A minibinder against a uracil-DNA glycosylase-like protein from Spirochaetia

The surface at issue is a short helix and the loops around it on a uracil-DNA glycosylase-like domain-containing protein from Spirochaetia. The helix displays two valines, a leucine and a lysine, while a neighbouring loop carries a histidine, a glutamate and an arginine in a row. The binder is a helical miniprotein of 82 residues.

Target sequence: MLKGFAPIHTANSSVLILGTGPSVVSSLKQQYYGHERNAFWPIMASILAGPIENYEQKWDLLLANDIALWDVLAQFERKGSADSAYTEVIANDLRQFIDEHTQLRIILFNGKKAADLYRRLIGYYPVTVQFETLPSTSPAYTLDIGQKLKLWREAIIHPIQSLQKES

Starting binder sequence: QSPKEEAEELAEEFERAVRKAKKGDKAAVEEAKKVFRRLMKVIGPEDKEIIKLFDKLLDNEPEKYEQMIDFAEEEVAEFKAQ

Predicted structure:
């Protein structure tokens, strides 16, 4: 039985990024996207222009930019190493999270599996929130890193710029 | 021997050493560390943070041993799928 992490968030979060659940190495490290080959943190550092030399800096980078980070699964068991091997799944209360974060503008799924799990387990799509699926940052997903970065940047930057203009 | 076959054998060797360490074989703790480092070199790139973490966990936290075995199996499965 593996357990998901608490979300990284503030009351003002405008973007929520959702994965499926922590990998074994992320669980052992107790860090989101803890696998050395995962592109998530390099991509965030490039988009948000900040340091990621330690986990505290990674946390600070997201919080400074009103980006929340969580996963769809609260508890799960894994059969093998593939993302499709999740069993005995219990979802996080993402409906409550969305309702409590009134500044939330967009939810970004880190990979198609996270989006599929959200659709099946949560299925809540309020009109006030956009939903997009992005290429997985997992090292198992082979899309060119420059293409991953381009898609992630476009999805994050536009909502942040729109919110700033409204304030 | 191919790198994929070597990685699989090292993961099995790691599991055996960790299970001996779980039963109290202190020499098996050092063997597990050595085998794990060899495994990480084979599958690359070497994650120095996880190697330092596994050294600490093998010395101090036997309740994490099953997750460490799972990690090694997952890394090998991913490596073989490349």
């Amino acid at each position: 039985m593996l357990k998901g992490f608490a979300p990284i968030h503030t009351a003002n979060s405008s973007v929520l990024i959702l994965g499926t659940g922590p990998s074994v190495v992320s669980s052992l490290k107790q860090q989101y996207y803890g696998h050395e080959r995962n592109a998530f943190w390099p991509i965030m550092a490039s988009i948000l222009a900040g340091p990621i030399e330690n986990y505290e800096q990674k946390w600070d980078l997201l919080l400074a930019n009103d980006i929340a980070l969580w996963d769809v699964l609260a508890q799960f068991e894994r059969k093998g190493s593939a993302d499709s091997a999740y069993t005995e799944v219990i979802a996080n209360d993402l409906r409550q999270f969305i309702d409590e974060h009134t500044q939330l503008r967009i939810i970004l799924f880190n990979g198609k599996k996270a989006a599929d799990l959200y659709r099946r387990l949560i299925g809540y799509y309020p009109v006030t929130v956009q939903f997009e699926t992005l290429p997985s940052t997992s090292p198992a997903y082979t899309l060119d890193i420059g293409q991953k970065l381009k898609l992630w940047r476009e999805a994050i930057i536009h909502p942040i710029q729109s919110l700033q203009k409204e304030s | 021997q191919s790198p994929k076959e070597e990685a699989e054998e090292l993961a099995e060797e790691f599991e055996r050493a960790v299970r001996k360490a779980k039963k109290g074989d202190k020499a098996a703790v050092e063997e597990a560390k050595k085998v794990f480092r060899r495994l990480m070199k084979v599958i690359g790139p070497e994650d120095k943070e996880i190697i330092k973490l596994f050294d600490k966990l093998l010395d101090n936290e036997p309740e994490k041993y099953e997750q460490m075995i799972d990690f090694a199996e997952e890394e090998v499965a991913e490596f073989k799928a490349q």

All structures and binding effects described here are computed, and none is measured. Each mutant is made from the running best and compared with it, beginning with the starting binder.

The first mutant, p.Ile50Leu + p.Asp70Glu, moves a side-chain branch in binder helix 3 and lengthens an acid in helix 4. The starting binder cannot be placed reliably on the target, so the old residues have no assignable partners. Following these mutations, the binder is predicted to bind the target more strongly, and it becomes the running best. Leu50 rests against target Val25 and Lys29, and Glu70 against target Val24. Both may fit the target helix better than their predecessors, although this mutant does not separate their contributions.

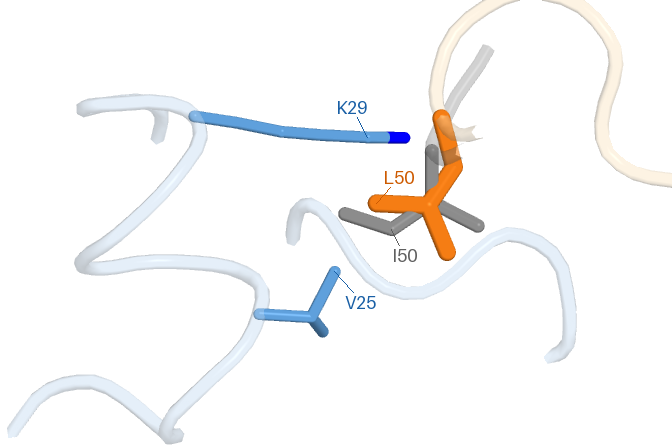
The p.Ile50Leu site with target Val25 and Lys29, showing the old side chain in gray, the new one in orange and target residues in blue. Throughout, dashed lines are the polar contacts of just the one model drawn; some don't hold up in repeat predictions, and the text doesn't count them.

In p.Glu46Arg + p.Glu49Gln, the binder gives up two acids. Glu46, in the loop before helix 3, has no lasting partner, and Glu49, in that helix, grazes target Lys29 and Gln31. Predicted affinity after the pair stands below that of the running best. The mutant has no dependable docking position. A more positive surface may be unwelcome near target Lys29, but either mutation could be responsible.

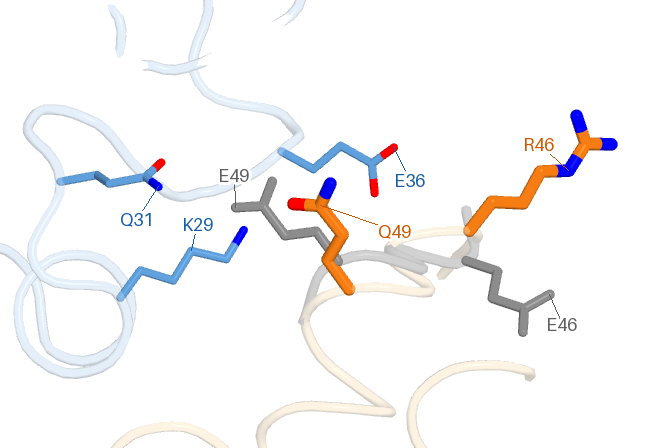
The p.Glu46Arg + p.Glu49Gln sites with target Lys29, Gln31 and Glu36.

The mutant p.Phe54Trp + p.Glu75Asn enlarges a helix 3 ring that lies on target Leu28 and replaces a helix 4 acid with a shorter amide. That acid, Glu75, leans on target His35, hydrogen-bonds to it and forms a salt bridge with target Arg37. When you put these mutations into the binder, computed affinity for the target falls sharply. No convincing complex emerges. Tryptophan may be too bulky and asparagine may fall short of the target loop, with the share of each unknown.

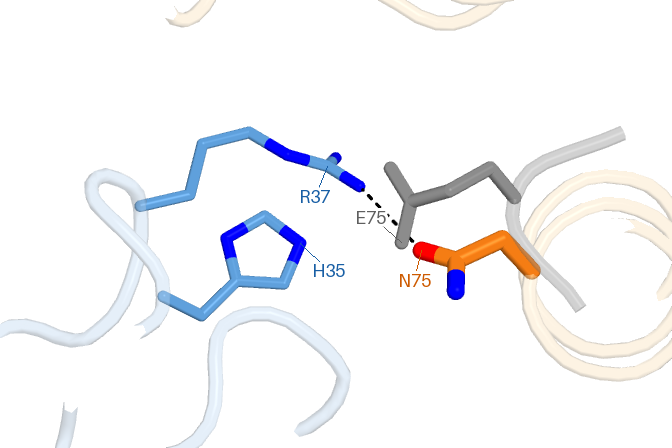
The p.Glu75Asn site with target His35 and Arg37.

The mutation p.Glu73Gln neutralizes a helix 4 residue that has no persistent contact with the target. Following it, modelled binding is essentially unaltered, and the mutation is not kept. Gln73 also finds no partner, which suggests that this charge matters little to recognition.

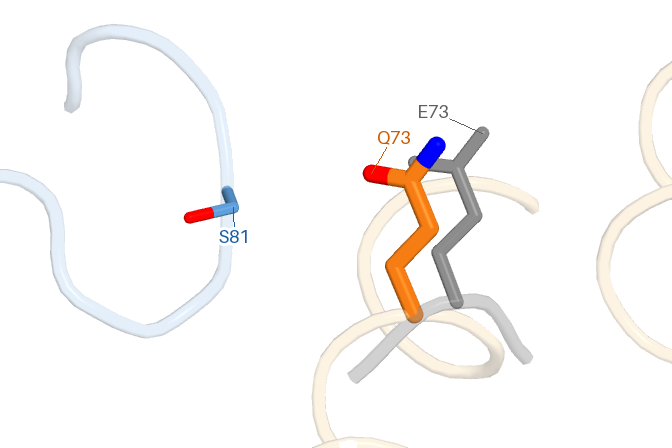
The p.Glu73Gln site with target Ser81.

With p.Gln67Met, a nonpolar chain replaces a helix 4 amide that lies against target Leu28. Following the exchange, the binder is expected to bind about as strongly as before, and Gln67 stays. Methionine reaches target Leu2 and Val24 as well as Leu28. The wider contact brings no evident return, perhaps because ordering a flexible chain offsets the benefit of covering a hydrophobic patch.

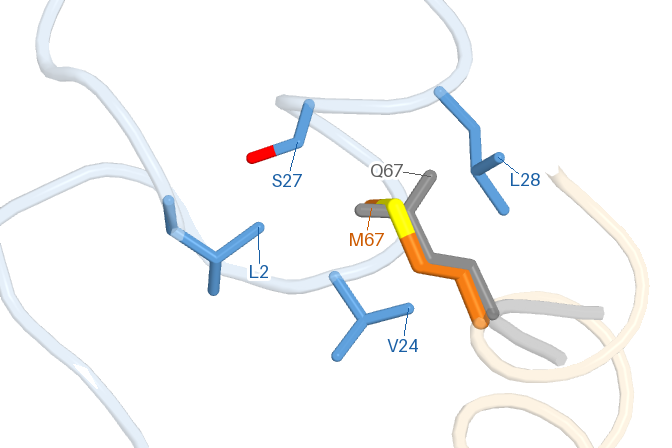
The p.Gln67Met site with target Leu2, Val24, Ser27 and Leu28.

The mutation p.Glu75Gln keeps the length but removes the charge of the binder residue that engages target His35 and Arg37. Computed affinity after this change stands below that of the running best. The binder no longer settles into a reliable position. Because glutamine has nearly the shape of glutamate, the carboxylate itself appears to matter, as a charge or as a hydrogen-bond acceptor.

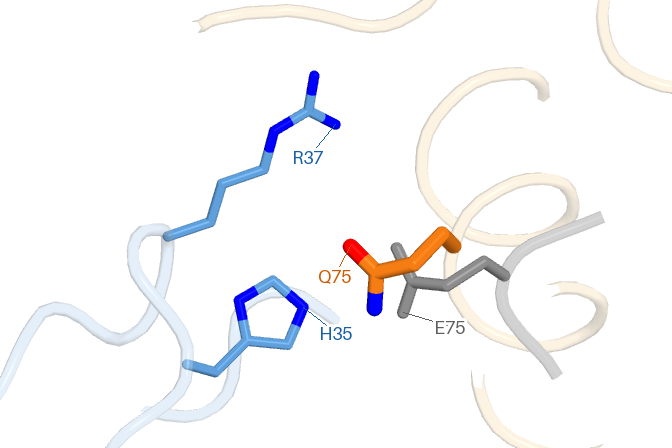
The p.Glu75Gln site with target His35 and Arg37.

Two neighbours in helix 4 change in p.Glu73Ala + p.Glu74Lys. Glu73 has no regular partner, whereas Glu74 forms a salt bridge with target Arg78. When you put this pair into the binder, predicted affinity falls. The bound arrangement becomes uncertain. Charge reversal at position 74 is the likelier cause, since it sets a lysine near an arginine and the charge at 73 has already seemed dispensable, though an effect of alanine is not excluded.

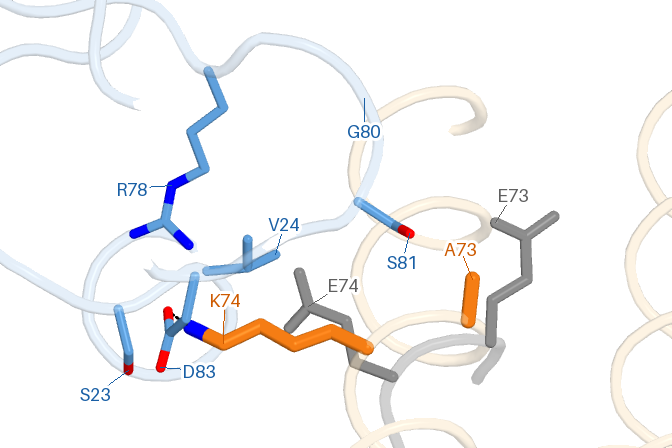
The p.Glu73Ala + p.Glu74Lys sites with target residues including Val24, Arg78 and Ser81.

The mutant p.Pro45Arg + p.Asp47Trp + p.Gln67Phe alters the binder loop and helix 4. Pro45 rests on target Arg37, and Gln67 on target Leu28. Asp47 makes a salt bridge with target Lys29 while lying against the like-charged target Glu36. Following these mutations, predicted binding is greatly reduced. There is no trustworthy complex to inspect. Plausible causes include repulsion between two arginines, loss of the salt bridge and crowding by the new rings.

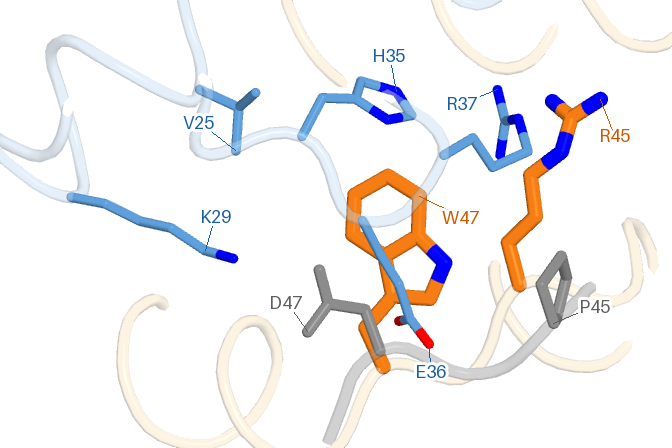
The p.Pro45Arg + p.Asp47Trp sites, with the mutant overlaid on the earlier design's pose, near target Lys29, Glu36 and Arg37.

In p.Lys22Ala + p.Pro45Leu + p.Glu78Ala, the helix 1 lysine has no steady hold on the target. Both other residues meet target Arg37, Pro45 by packing and Glu78, in helix 4, by a salt bridge. Following the three mutations, the binder is predicted to bind far more strongly, and all are carried forward. Leu45 lies against target His35 and Arg37, and the backbone of binder Ile43 gains a hydrogen bond to Arg37. Neither alanine engages the target, and Arg37 loses its salt bridges to both Glu78 and Glu75. A better-seated loop may outweigh those ion pairs, but no single mutation can be credited.

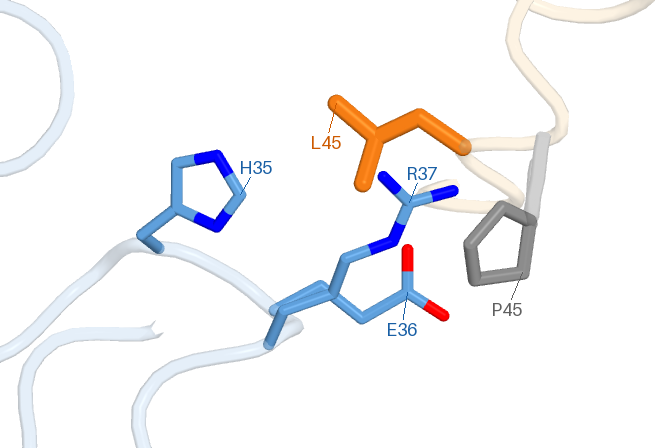
The p.Pro45Leu site with target His35, Glu36 and Arg37.

The pair p.Gln67Leu + p.Glu75Asp changes the helix 4 residue on target Leu28 and shortens the acid that packs against and hydrogen-bonds to target His35. Modelled affinity after the pair stands far below that of the running best. The mutant cannot be docked with confidence. Given the earlier sensitivity of position 75, a reasonable suspicion is that aspartate has the charge but lacks the reach, although its effect is not isolated.

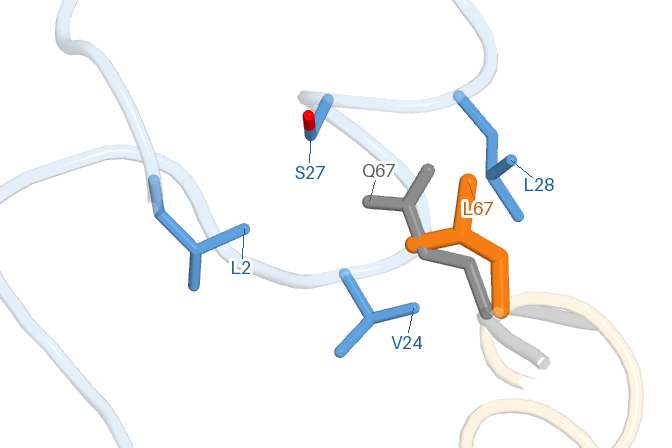
The p.Gln67Leu site, with the mutant overlaid on the earlier design's pose, near target Leu2, Val24, Ser27 and Leu28.

The mutation p.Glu46Gln neutralizes a binder loop residue that now brushes target Glu36. When you put it into the binder, predicted affinity rises, and the mutant becomes the running best. The backbone of Gln46 hydrogen-bonds to Glu36. Removing a negative charge probably lets the loop approach this acid more closely.

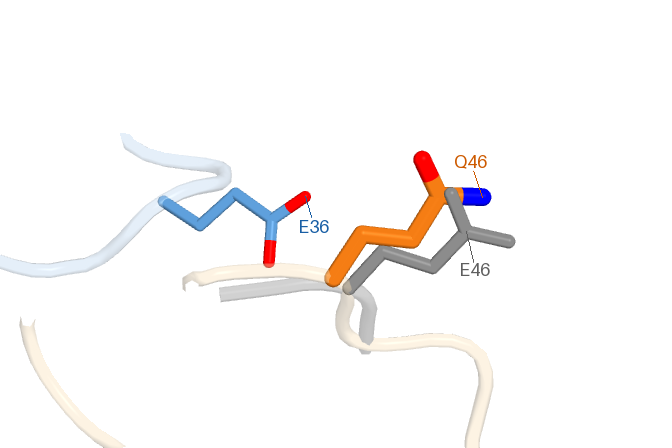
The p.Glu46Gln site with target Glu36.

In helix 1, p.Glu15Lys reverses the charge of a residue with no sustained target contact. Following this mutation, computed binding is about unaltered, and the running best stays as it is. The lysine likewise has no partner, as befits a position outside the interface.

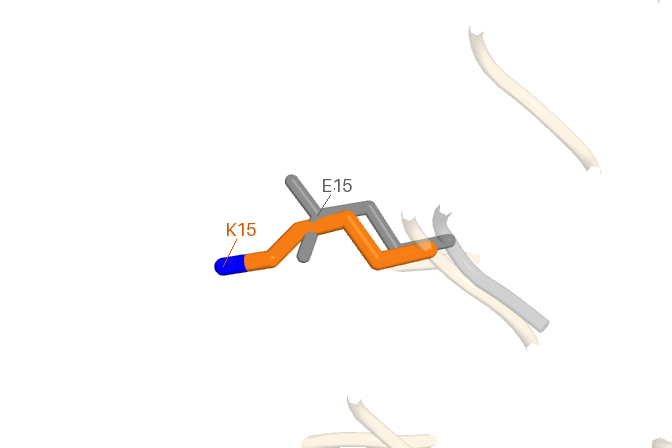
The p.Glu15Lys site, with no target residue near enough to be drawn.

The mutant p.Glu15Lys + p.Lys52Glu + p.Gln67Leu combines that reversal with an opposite one in helix 3 and a leucine in helix 4. Of the old residues, only Gln67 has a steady partner, target Leu28. Following these mutations, the binder is expected to bind more strongly, and all three are kept. Leu67 covers target Leu2, Val24 and Leu28, while binder Lys64 loses its contact with Leu28. Lys15 and Glu52 form no lasting contacts. Leucine, less flexible than methionine, may cover the same patch more profitably, though the charge changes could contribute. Its presence here also points to Asp75 as the trouble in the earlier leucine mutant.

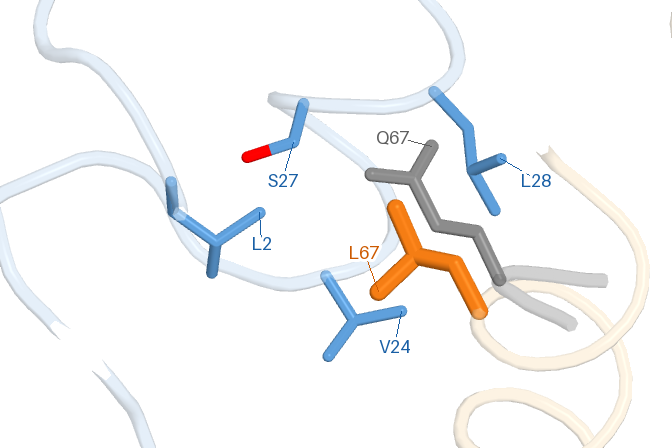
The p.Gln67Leu site with target Leu2, Val24, Ser27 and Leu28.

The mutation p.Leu67Ile replaces the residue spanning target Leu2, Val24 and Leu28 with its isomer. Predicted affinity after the swap stands below that of the running best. Isoleucine retains Val24 and Leu28 but misses Leu2. Branching nearer the backbone seems to fit the patch less well, despite similar hydrophobicity.

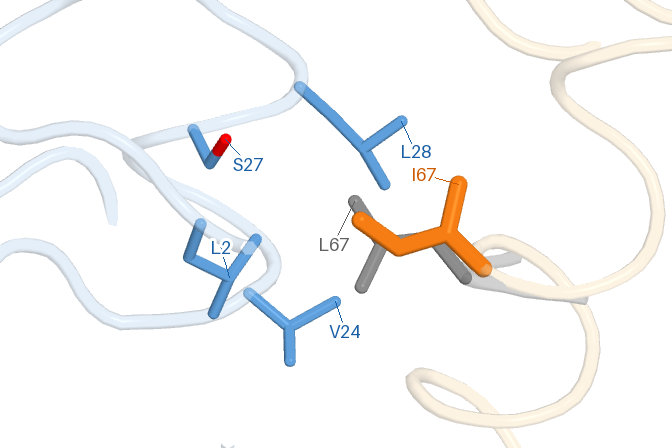
The p.Leu67Ile site with target Leu2, Val24, Ser27 and Leu28.

With p.Phe71Gln, an amide replaces a helix 4 ring that sits on target Val25. When you put this mutation into the binder, modelled affinity falls steeply. Yet Gln71 touches target Val24, Val25 and Leu28 and hydrogen-bonds to the Val25 backbone, and binder Glu49 gains contact with target Lys29. These contacts do not explain the loss. Burying a polar amide may cost more than its hydrogen bond repays, and the ring may also support the binder's own fold.

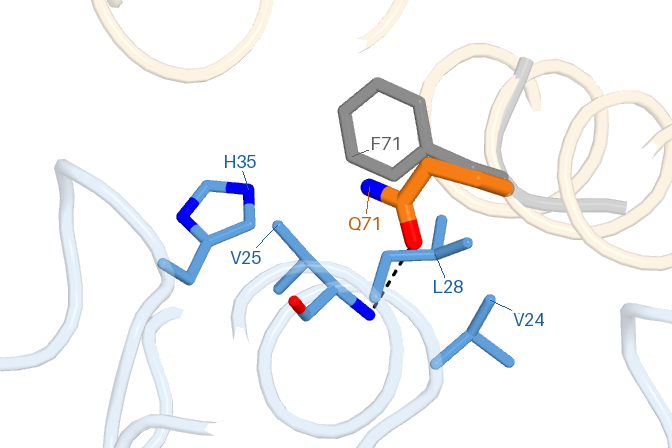
The p.Phe71Gln site with target Val24, Val25, Leu28 and His35.

The mutation p.Leu50Ile restores the starting residue in helix 3, where leucine meets target Val25 and Lys29. Following the reversion, predicted binding is reduced. Isoleucine keeps both partners, and binder Glu49 again comes against Lys29, so no lost partner accounts for the result. Leucine may fit more closely or favor the helix more. The comparison supports a role for Leu50 in the first mutant.

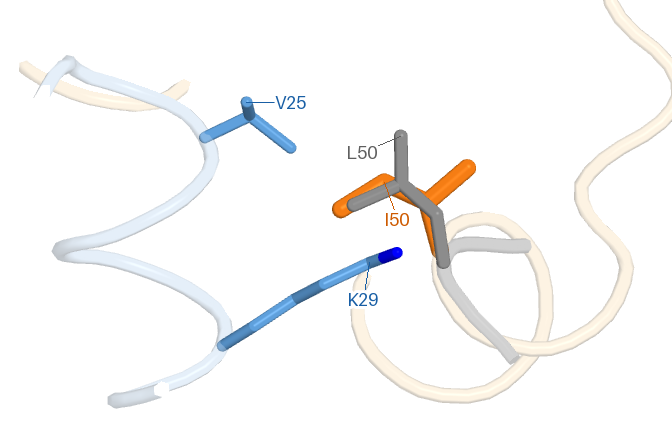
The p.Leu50Ile site with target Val25 and Lys29.

At the end of binder helix 2, p.Ile43Leu changes a residue whose backbone hydrogen-bonds to target Arg37. Following this mutation, the binder is computed to bind more strongly, and it becomes the running best. Leu43 makes the same backbone bond, leaving the gain unexplained by contacts. Leucine may act indirectly, by steadying the helix end that presents the loop.

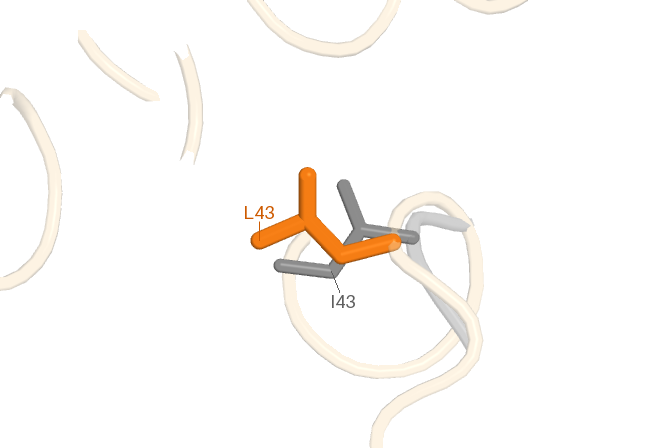
The p.Ile43Leu site, with no target residue near enough to be drawn.

The mutant p.Gln46Ala + p.Leu67Tyr trims the loop residue whose backbone bonds to target Glu36 and puts a ring where leucine covers target Leu2, Val24 and Leu28. Expected affinity after the pair stands below that of the running best. Ala46 preserves the backbone bond. Tyr67 keeps Leu2 and Leu28 and hydrogen-bonds to the backbone of target Met1, but loses Val24, while binder Lys64 regains Leu28. Poorer coverage of Val24 may be the cause, although alanine could share the blame.

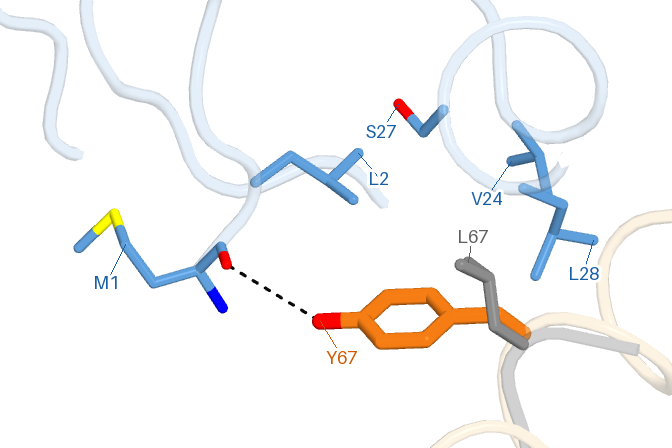
The p.Leu67Tyr site with target Met1, Leu2, Val24, Ser27 and Leu28.

The best design overall is therefore the one completed by p.Ile43Leu. It differs from the start by p.Glu15Lys + p.Lys22Ala + p.Ile43Leu + p.Pro45Leu + p.Glu46Gln + p.Ile50Leu + p.Lys52Glu + p.Gln67Leu + p.Asp70Glu + p.Glu78Ala. Its predicted binding is far better than that of the starting binder, and its interface is modelled with confidence.

Final binder sequence: QSPKEEAEELAEEFKRAVRKAAKGDKAAVEEAKKVFRRLMKVLGLQDKELIELFDKLLDNEPEKYELMIEFAEEEVAAFKAQ

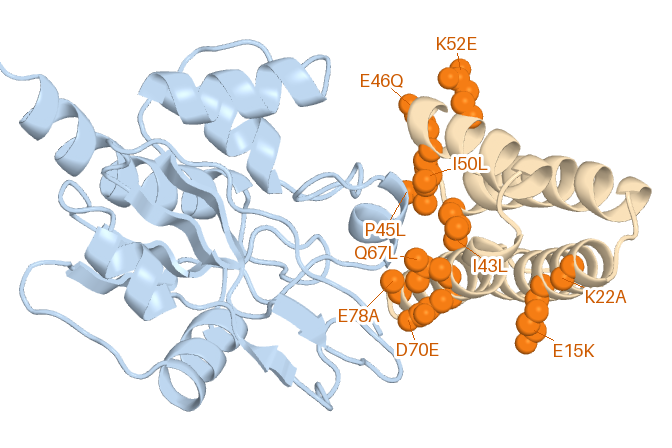
The whole final complex, with the target in pale blue, the binder in pale orange and side chains that differ from the start as orange spheres.

Against the target helix, the predictions favor a closely fitted, largely nonpolar face. Binder Leu50, Leu53, Phe54, Leu67 and Phe71 together cover target Val24, Val25, Leu28, Lys29 and nearby Leu2, with binder Glu70 and Glu74 also resting on Val24. Leucine is preferred to isoleucine at 50 and 67, and phenylalanine is strongly preferred to glutamine at 71.

Against the target loop, they favor a full-length glutamate at binder position 75 for His35, and backbone hydrogen bonds from binder residues 43 and 44 to Arg37 and from 46 and 47 to Glu36. The favored binder segment has leucines at 43 and 45, a neutral glutamine at 46 and an aspartate at 47 paired with target Lys29, followed by Glu49 bonding to target Gln31.

The predictions argue against neutralizing Glu75 and, on the less certain evidence of combined mutations, against shortening it, placing positive charges at 45, 46 or 74, or introducing bulky rings at 47, 54 or 67. On this surface, side-chain shape and polarity are better guides to predicted affinity than an added contact or salt bridge.